# A nanobody against a DeoR family regulator from Parabacteroides

The starting nanobody lays its CDR3 along the N-terminal strand of a DeoR family transcriptional regulator from Parabacteroides, while CDR1 and CDR2 meet the C-terminal end. The target sequence may cover only one domain of that protein.

Target: MSESMTETKLTERQMKMLNLIKELPTITAKKMSETLSVSQRTVERDLSTLKNKGVLMREGKDNDGLWQILITMG

Starting design: QVQLQESGGGLVQAGGSLRLSCAVSGSFANINSMGWYRQAPGKQREFVASIQRTGTLYYRDSVKGRFTISRDNAKNTVYLQMNSLKPEDTAVYYCNAIYLDRLHPFNLYRYWGQGTQVTVSS

Co-folded model of the target and the binder:
Amino acid sequence: MSESMTETKLTERQMKMLNLIKELPTITAKKMSETLSVSQRTVERDLSTLKNKGVLMREGKDNDGLWQILITMG
Amino acid sequence: QVQLQESGGGLVQAGGSLRLSCAVSGSFANINSMGWYRQAPGKQREFVASIQRTGTLYYRDSVKGRFTISRDNAKNTVYLQMNSLKPEDTAVYYCNAIYLDRLHPFNLYRYWGQGTQVTVSS
Repeated sequence: MSESMTETKLTERQMKMLNLIKELPTITAKKMSETLSVSQRTVERDLSTLKNKGVLMREGKDNDGLWQILITMG
Repeated sequence: QVQLQESGGGLVQAGGSLRLSCAVSGSFANINSMGWYRQAPGKQREFVASIQRTGTLYYRDSVKGRFTISRDNAKNTVYLQMNSLKPEDTAVYYCNAIYLDRLHPFNLYRYWGQGTQVTVSS
């Protein structure tokens, strides 16, 4: 592994998505996109980014999984 | 500066147990989340388990019931107890810590240890 520390700045939209997930862990990308008035593709890219940065994980199969937030918010 | 030091890896037969430790030098009380990731040769690093500042625990489905993450605040150390090990658990295990910027919660810092090899023979 090549790095011992990384810094990440979450966007305001990504923080809003985390709050939506905290309130309803079964929320779909479609529902988040409707709530945030952005494309579903944008939401899916943000979810992938949050997962890659260690903030979010999804357990189970794509259609049956739940989002788990790996950091304490608030 | 924060440093994470893993220990406890090794070679074990399938069905066996190992206990990994991650000692933190630096600010332990301010850690927002700590966890373990693993990486097998030729594969992407994957989440294994985490413990949040609040004590909330998360596990990858494939390790639930076999692995336990815990924290000892007196020793500034996080543990991963691995039971019923399988050959597919073979990987380098990395300790990870996440801190949030108190003034700008949109900013987070993620630290990694150097890794410890776990090898499970069949």

Numbering runs sequentially along each chain, not by an antibody scheme. All structures and outcomes here are computed, not measured.

Binder residues 106, 108, 110 and 112 form backbone hydrogen bonds with target Leu10, Thr8, Thr6 and Ser4, like neighboring strands in a sheet. Binder Asn32, Ser33, Gln52 and Tyr58 gather around target residues 68 to 72.

## CDR3 and the N-terminal strand

We begin with two CDR3 edits, arginine 110 to lysine and tyrosine 111 to arginine, which together are predicted to reduce affinity. Arg110 reaches the backbone of target Asn52 and Lys53 in a helix, and Tyr111 rests on target Met5. The variant cannot be placed reliably, so neither edit can be singled out.

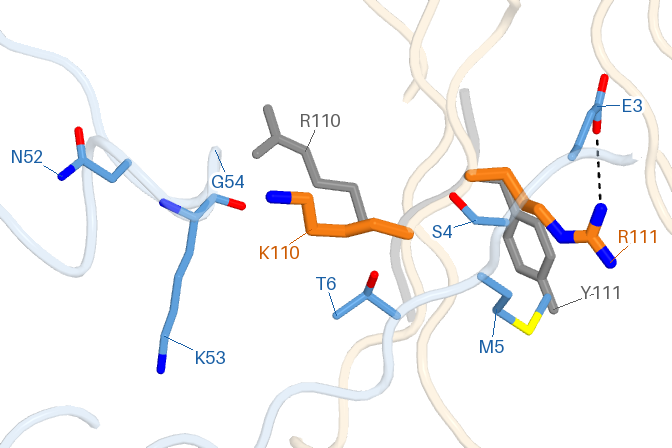
Binder arginine 110 to lysine and tyrosine 111 to arginine near target Met5, Thr6 and Lys53, with old side chains gray, new ones orange and target residues blue. These views use one predicted model apiece and draw its polar contacts as dashes; a bond that most other predictions lack is treated as absent in the text.

Leucine 100 to phenylalanine, also in CDR3, pushes predicted binding downward. The leucine only grazes target Ile71 and Thr72. A rigid ring may not fit there, though the model offers no dependable pose to check.

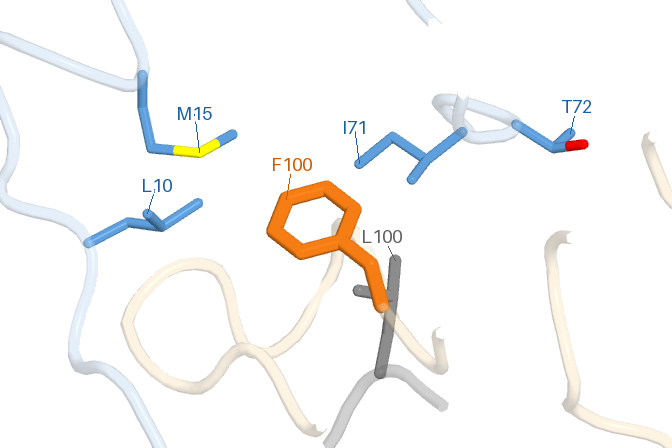
Binder leucine 100 to phenylalanine beside target Ile71 and Thr72.

Phenylalanine 106 to arginine with tyrosine 111 to valine is predicted to leave a poorer binder. The original rings lie against target Met15 and Met5, and methionine suits aromatic partners. Losing both rings is a plausible cost, but the variant's placement is uncertain.

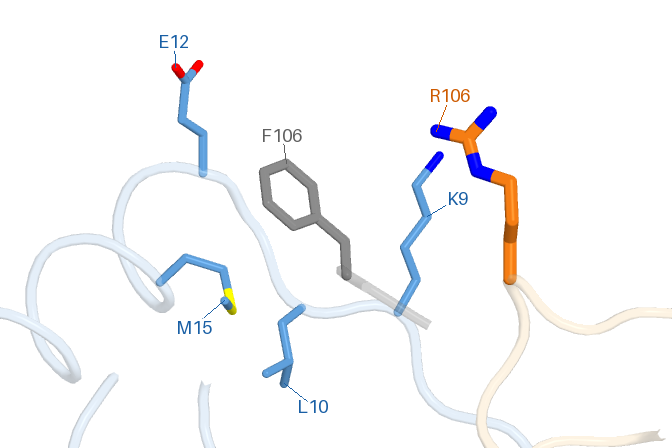
Binder phenylalanine 106 to arginine near target Leu10 and Met15, with the variant laid onto the earlier design's pose.

## CDR2, CDR3 and the C-terminal tail

Tyrosine 58 to phenylalanine in CDR2, with phenylalanine 106 to tyrosine, is predicted to enhance affinity, and both edits carry forward. Position 58 sits against target Gln68 and Leu70 with or without its hydroxyl. Tyr106 keeps the backbone bond and the Met15 contact, adds packing against target Leu10, Ile71 and Met73, and hydrogen-bonds to the backbone of target Gly74. Bridging the target's two ends looks useful, although the edits are not tested apart.

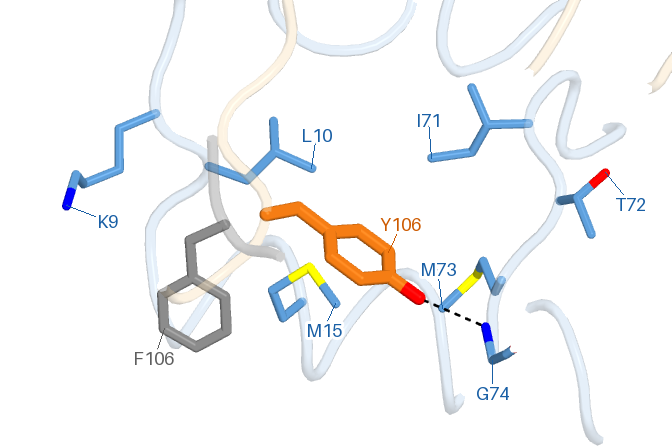
Binder phenylalanine 106 to tyrosine among target Leu10, Met15, Ile71, Met73 and Gly74.

Glutamine 52 to asparagine in CDR2 moves predicted binding upward and joins the best design so far. The glutamine hydrogen-bonds to target Thr72 and the backbone of Ile69 and Ile71, whereas the shorter asparagine only brushes target Leu70 and Thr72. Binder Leu108 regains a contact with target Thr8, but the contacts do not really explain the gain.

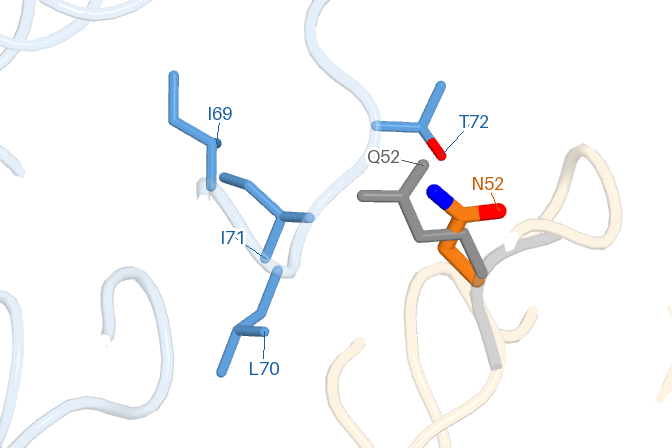
Binder glutamine 52 to asparagine beside target Ile69 through Thr72.

## The middle of the paired strand and its neighbors

Phenylalanine 58 to histidine with leucine 108 to asparagine is expected to leave a much poorer binder, and no convincing pose emerges. Leu108 normally lies against target Thr8 and Leu10, and Phe58 against target Leu70. Both edits put polar groups on largely greasy surfaces, so either could be responsible.

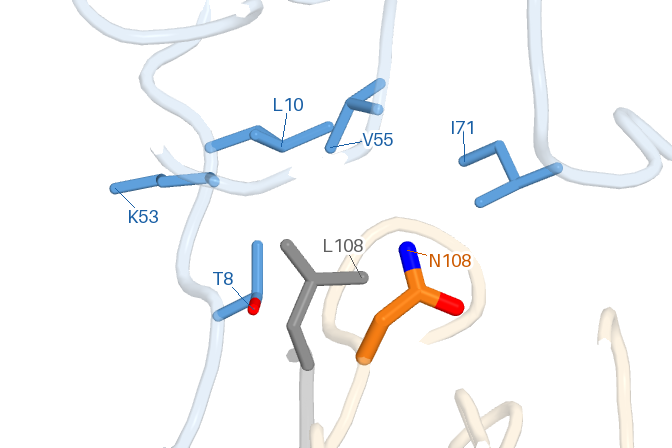
Binder leucine 108 to asparagine near target Thr8, Leu10 and Val55.

Arginine 110 to tyrosine with tyrosine 111 to phenylalanine is predicted to lower affinity. Tyr110 keeps its bonds to the backbone of target Thr6 and Lys53 and picks up packing on Thr8, but loses the bond to target Asn52. Phe111 still covers target Met5, while binder Ile98 leaves target Gly54. These small shifts point to no clear cause.

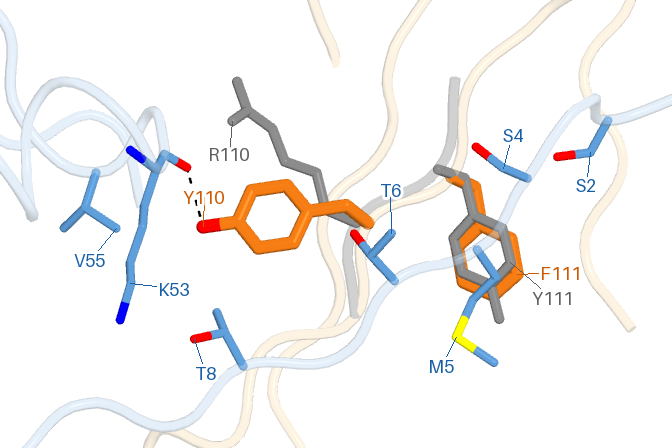
Binder arginine 110 to tyrosine and tyrosine 111 to phenylalanine near target Met5, Thr6, Thr8 and Lys53.

Arginine 110 to asparagine, on its own, leaves predicted binding about where it is, and is not adopted. The asparagine keeps the backbone bonds with target Thr6 and Lys53 while giving up the Asn52 bond and the packing on Lys53. Arginine's length and charge therefore seem dispensable here.

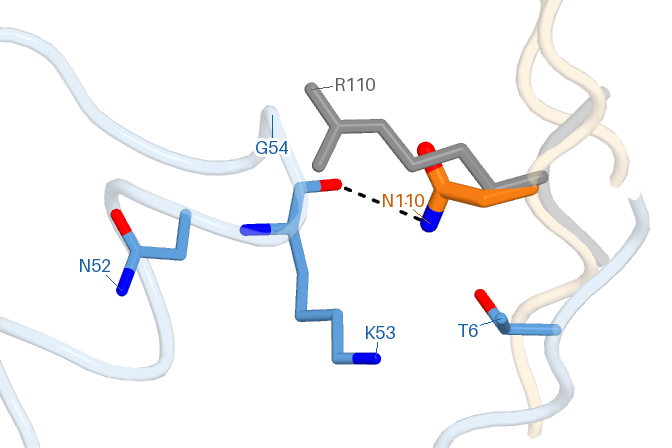
Binder arginine 110 to asparagine beside target Thr6, Asn52 and Lys53.

Phenylalanine 58 to tryptophan with leucine 108 to isoleucine is predicted to make a far poorer binder. The larger ring adds a contact with target Ile69. Ile108 retains the backbone bond and the contact with target Leu10, but no longer packs against Thr8. Both side chains remain hydrophobic, which suggests that shape matters at one or both sites.

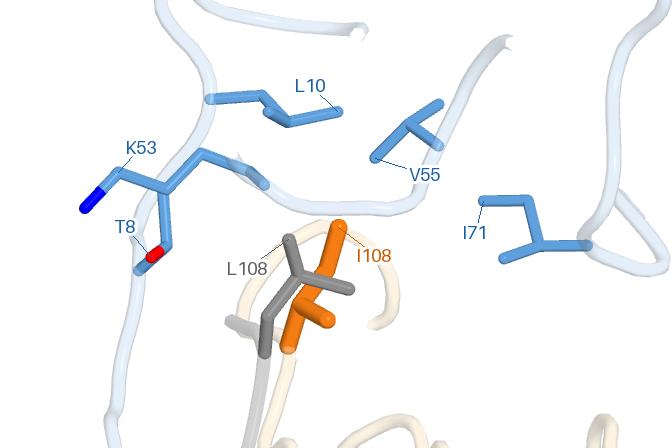
Binder leucine 108 to isoleucine near target Thr8, Leu10 and Val55.

Leucine 108 to arginine with tyrosine 109 to histidine is predicted to cut affinity sharply. The pair puts a charge where leucine meets target Leu10 and shrinks the ring that lies over target Glu7. Burying that charge could be costly, but the variant has no trustworthy pose.

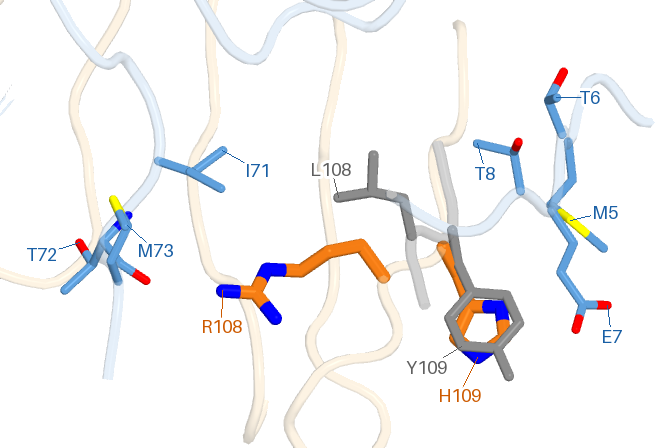
Binder leucine 108 to arginine and tyrosine 109 to histidine, laid onto the earlier design's pose, with target Met5 to Thr8 and Ile71 to Met73.

## CDR1 and the flanks of CDR3

Serine 33 to glycine in CDR1, with arginine 110 to histidine, nudges nothing into place overall: predicted binding goes down. Glycine cannot make the serine's hydrogen bond to the backbone of target Leu70, and it hardly reaches Ile71. His110 keeps the same bonds as the tolerated asparagine, so suspicion leans toward the missing hydroxyl.

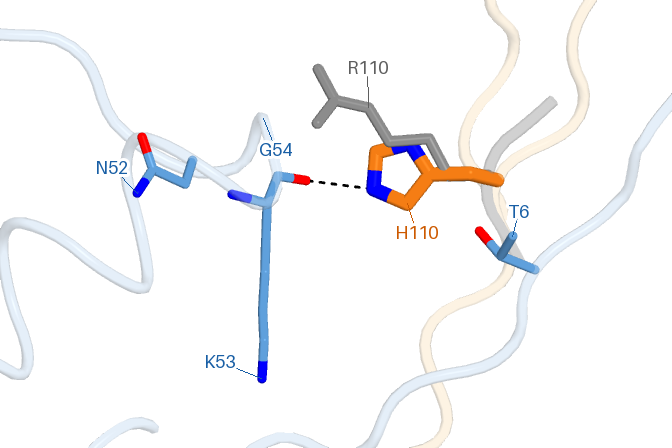
Binder arginine 110 to histidine beside target Thr6, Asn52 and Lys53.

Tyrosine 111 to histidine is predicted to give a weaker binder. Histidine still touches target Met5, but a smaller, more polar ring probably covers it less well. The distant bond from binder Ser33 to target Leu70 also disappears, so the cost may not be purely local.

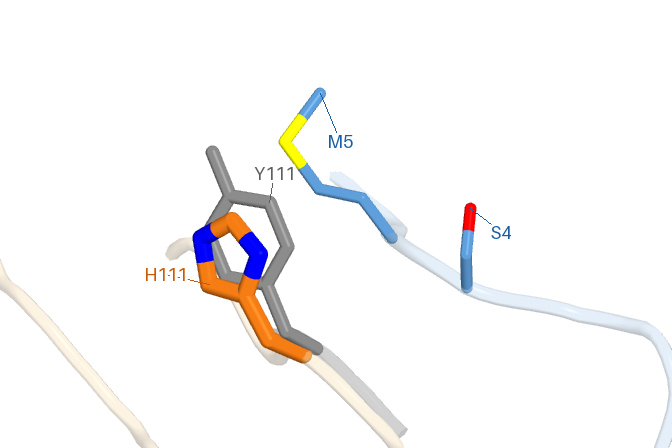
Binder tyrosine 111 to histidine beside target Ser4 and Met5.

Arginine 102 to glutamate with asparagine 107 to threonine, both in CDR3, is predicted to improve affinity, and the pair carries forward. Arg102 has no stable partner, whereas glutamate hydrogen-bonds to the backbone of target Gly74. Asn107 only skims the target strand, while threonine, a good strand former, packs against target Glu7 and hydrogen-bonds to Lys9. Binder His104 also gains a bond to target Glu12, and Leu108 trades its packing on target Thr8 for Val55. Either edit may drive the gain.

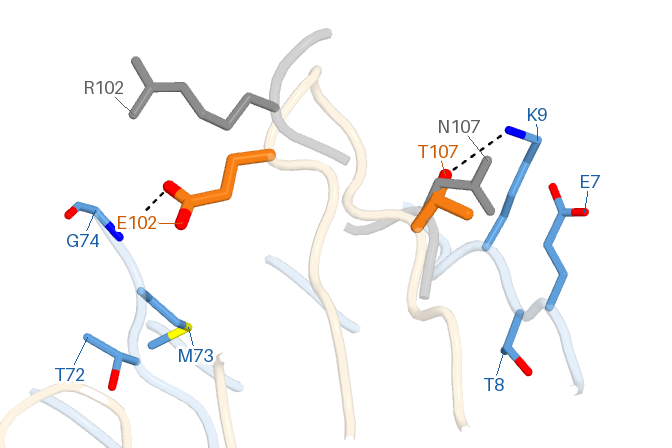
Binder asparagine 107 to threonine and arginine 102 to glutamate, with target Glu7 to Lys9 and Thr72 to Gly74.

## Contacts around target Leu10 and the tail

Leucine 108 to glycine drives predicted binding steeply downward, and the model cannot settle on a pose. Glycine removes the side chain that meets target Leu10 and Val55, and probably loosens the paired strand. As a lone edit, it shows that position 108 matters in its own right.

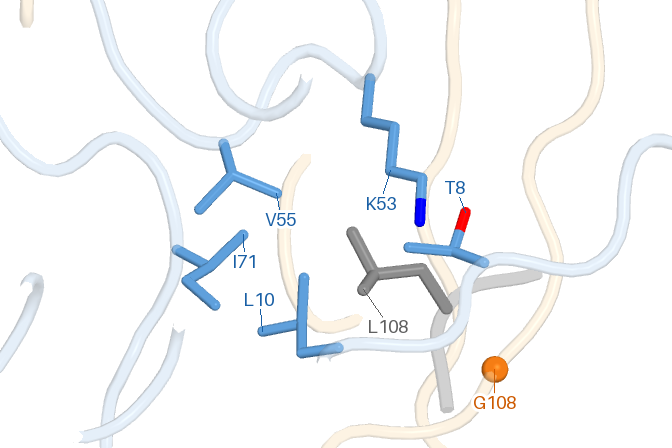
Binder leucine 108 to glycine near target Thr8, Leu10 and Val55.

Against the best design so far, serine 33 to alanine is predicted to bind less well. Alanine packs against target Ile71 but loses the bond to the Leu70 backbone, and the bond from binder His104 to target Glu12 goes too. As with glycine, the hydroxyl appears to be missed.

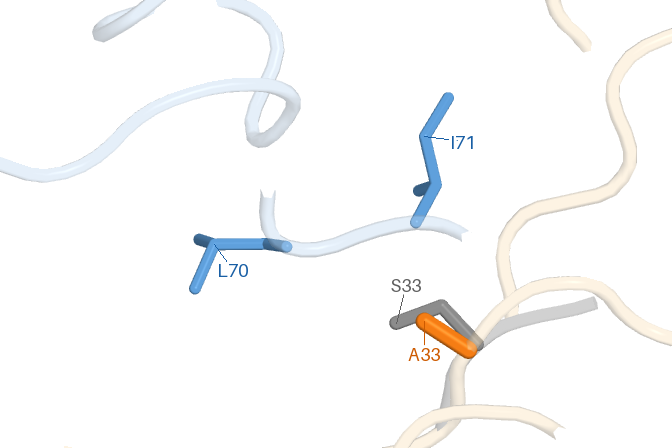
Binder serine 33 to alanine beside target Leu70 and Ile71.

Glutamate 102 to lysine with tyrosine 111 to proline is predicted to reduce affinity greatly. Lysine loses the bond to target Gly74. Proline still touches target Met5, but its constrained backbone may distort the strand between two paired residues. Binder Ser33 and His104 lose their hydrogen bonds as well, and the blame cannot be divided.

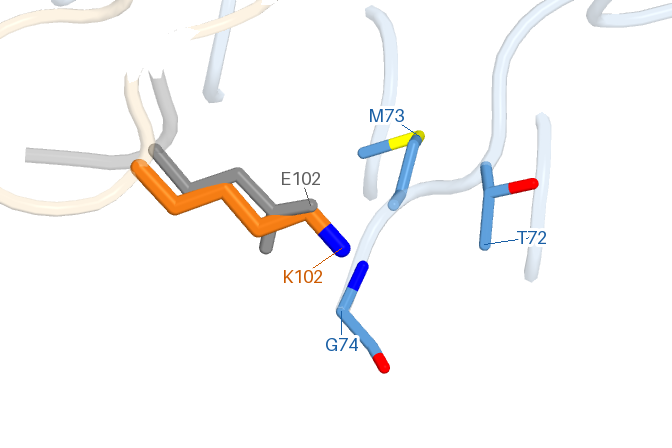
Binder glutamate 102 to lysine near target Thr72, Met73 and Gly74.

Asparagine 32 to aspartate in CDR1 sends predicted binding far down. Aspartate keeps the contacts with target Ile71 and Thr72 and even adds a hydrogen bond to Thr72. However, binder Ser33, Glu102 and His104 all lose their bonds to the target. A negative charge in this snug spot may unsettle the surrounding loops.

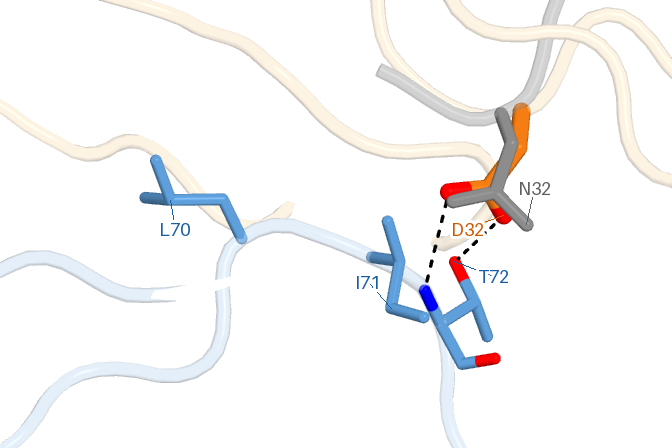
Binder asparagine 32 to aspartate beside target Leu70, Ile71 and Thr72.

## What this target wants

The best design overall carries Asn52, Phe58, Glu102, Tyr106 and Thr107. It is predicted to bind far better than the start, with moderate confidence in the modelled interface.

Final design: QVQLQESGGGLVQAGGSLRLSCAVSGSFANINSMGWYRQAPGKQREFVASINRTGTLFYRDSVKGRFTISRDNAKNTVYLQMNSLKPEDTAVYYCNAIYLDELHPYTLYRYWGQGTQVTVSS

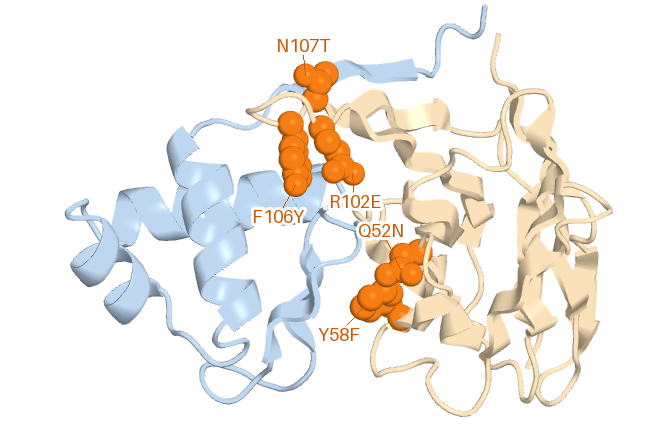
The whole final complex, with the target pale blue, the binder pale orange and side chains that differ from the start as orange spheres.

The predictions favor a CDR3 that pairs with target residues 4 to 10. Along it, they favor leucine at binder position 108 against target Leu10 and Val55, tyrosine at 111 over target Met5, and tyrosine at 106 between target Met15 and Met73. Position 110 accepts either arginine or asparagine.

Around the target's tail, they favor neutral Asn32, the hydroxyl of Ser33, the shorter Asn52 and a modestly sized Leu100 on the binder. Binder Phe58 and Tyr106 are supported only as a pair, as are Glu102 and Thr107, which supply hydrogen bonds to target Gly74 and Lys9.

The clearest things to avoid are glycine at binder position 108 and aspartate at 32, followed by phenylalanine at 100, alanine at 33 and histidine at 111. Every design that replaces Leu108 or Tyr111 is predicted to bind less well, though most carry a second edit.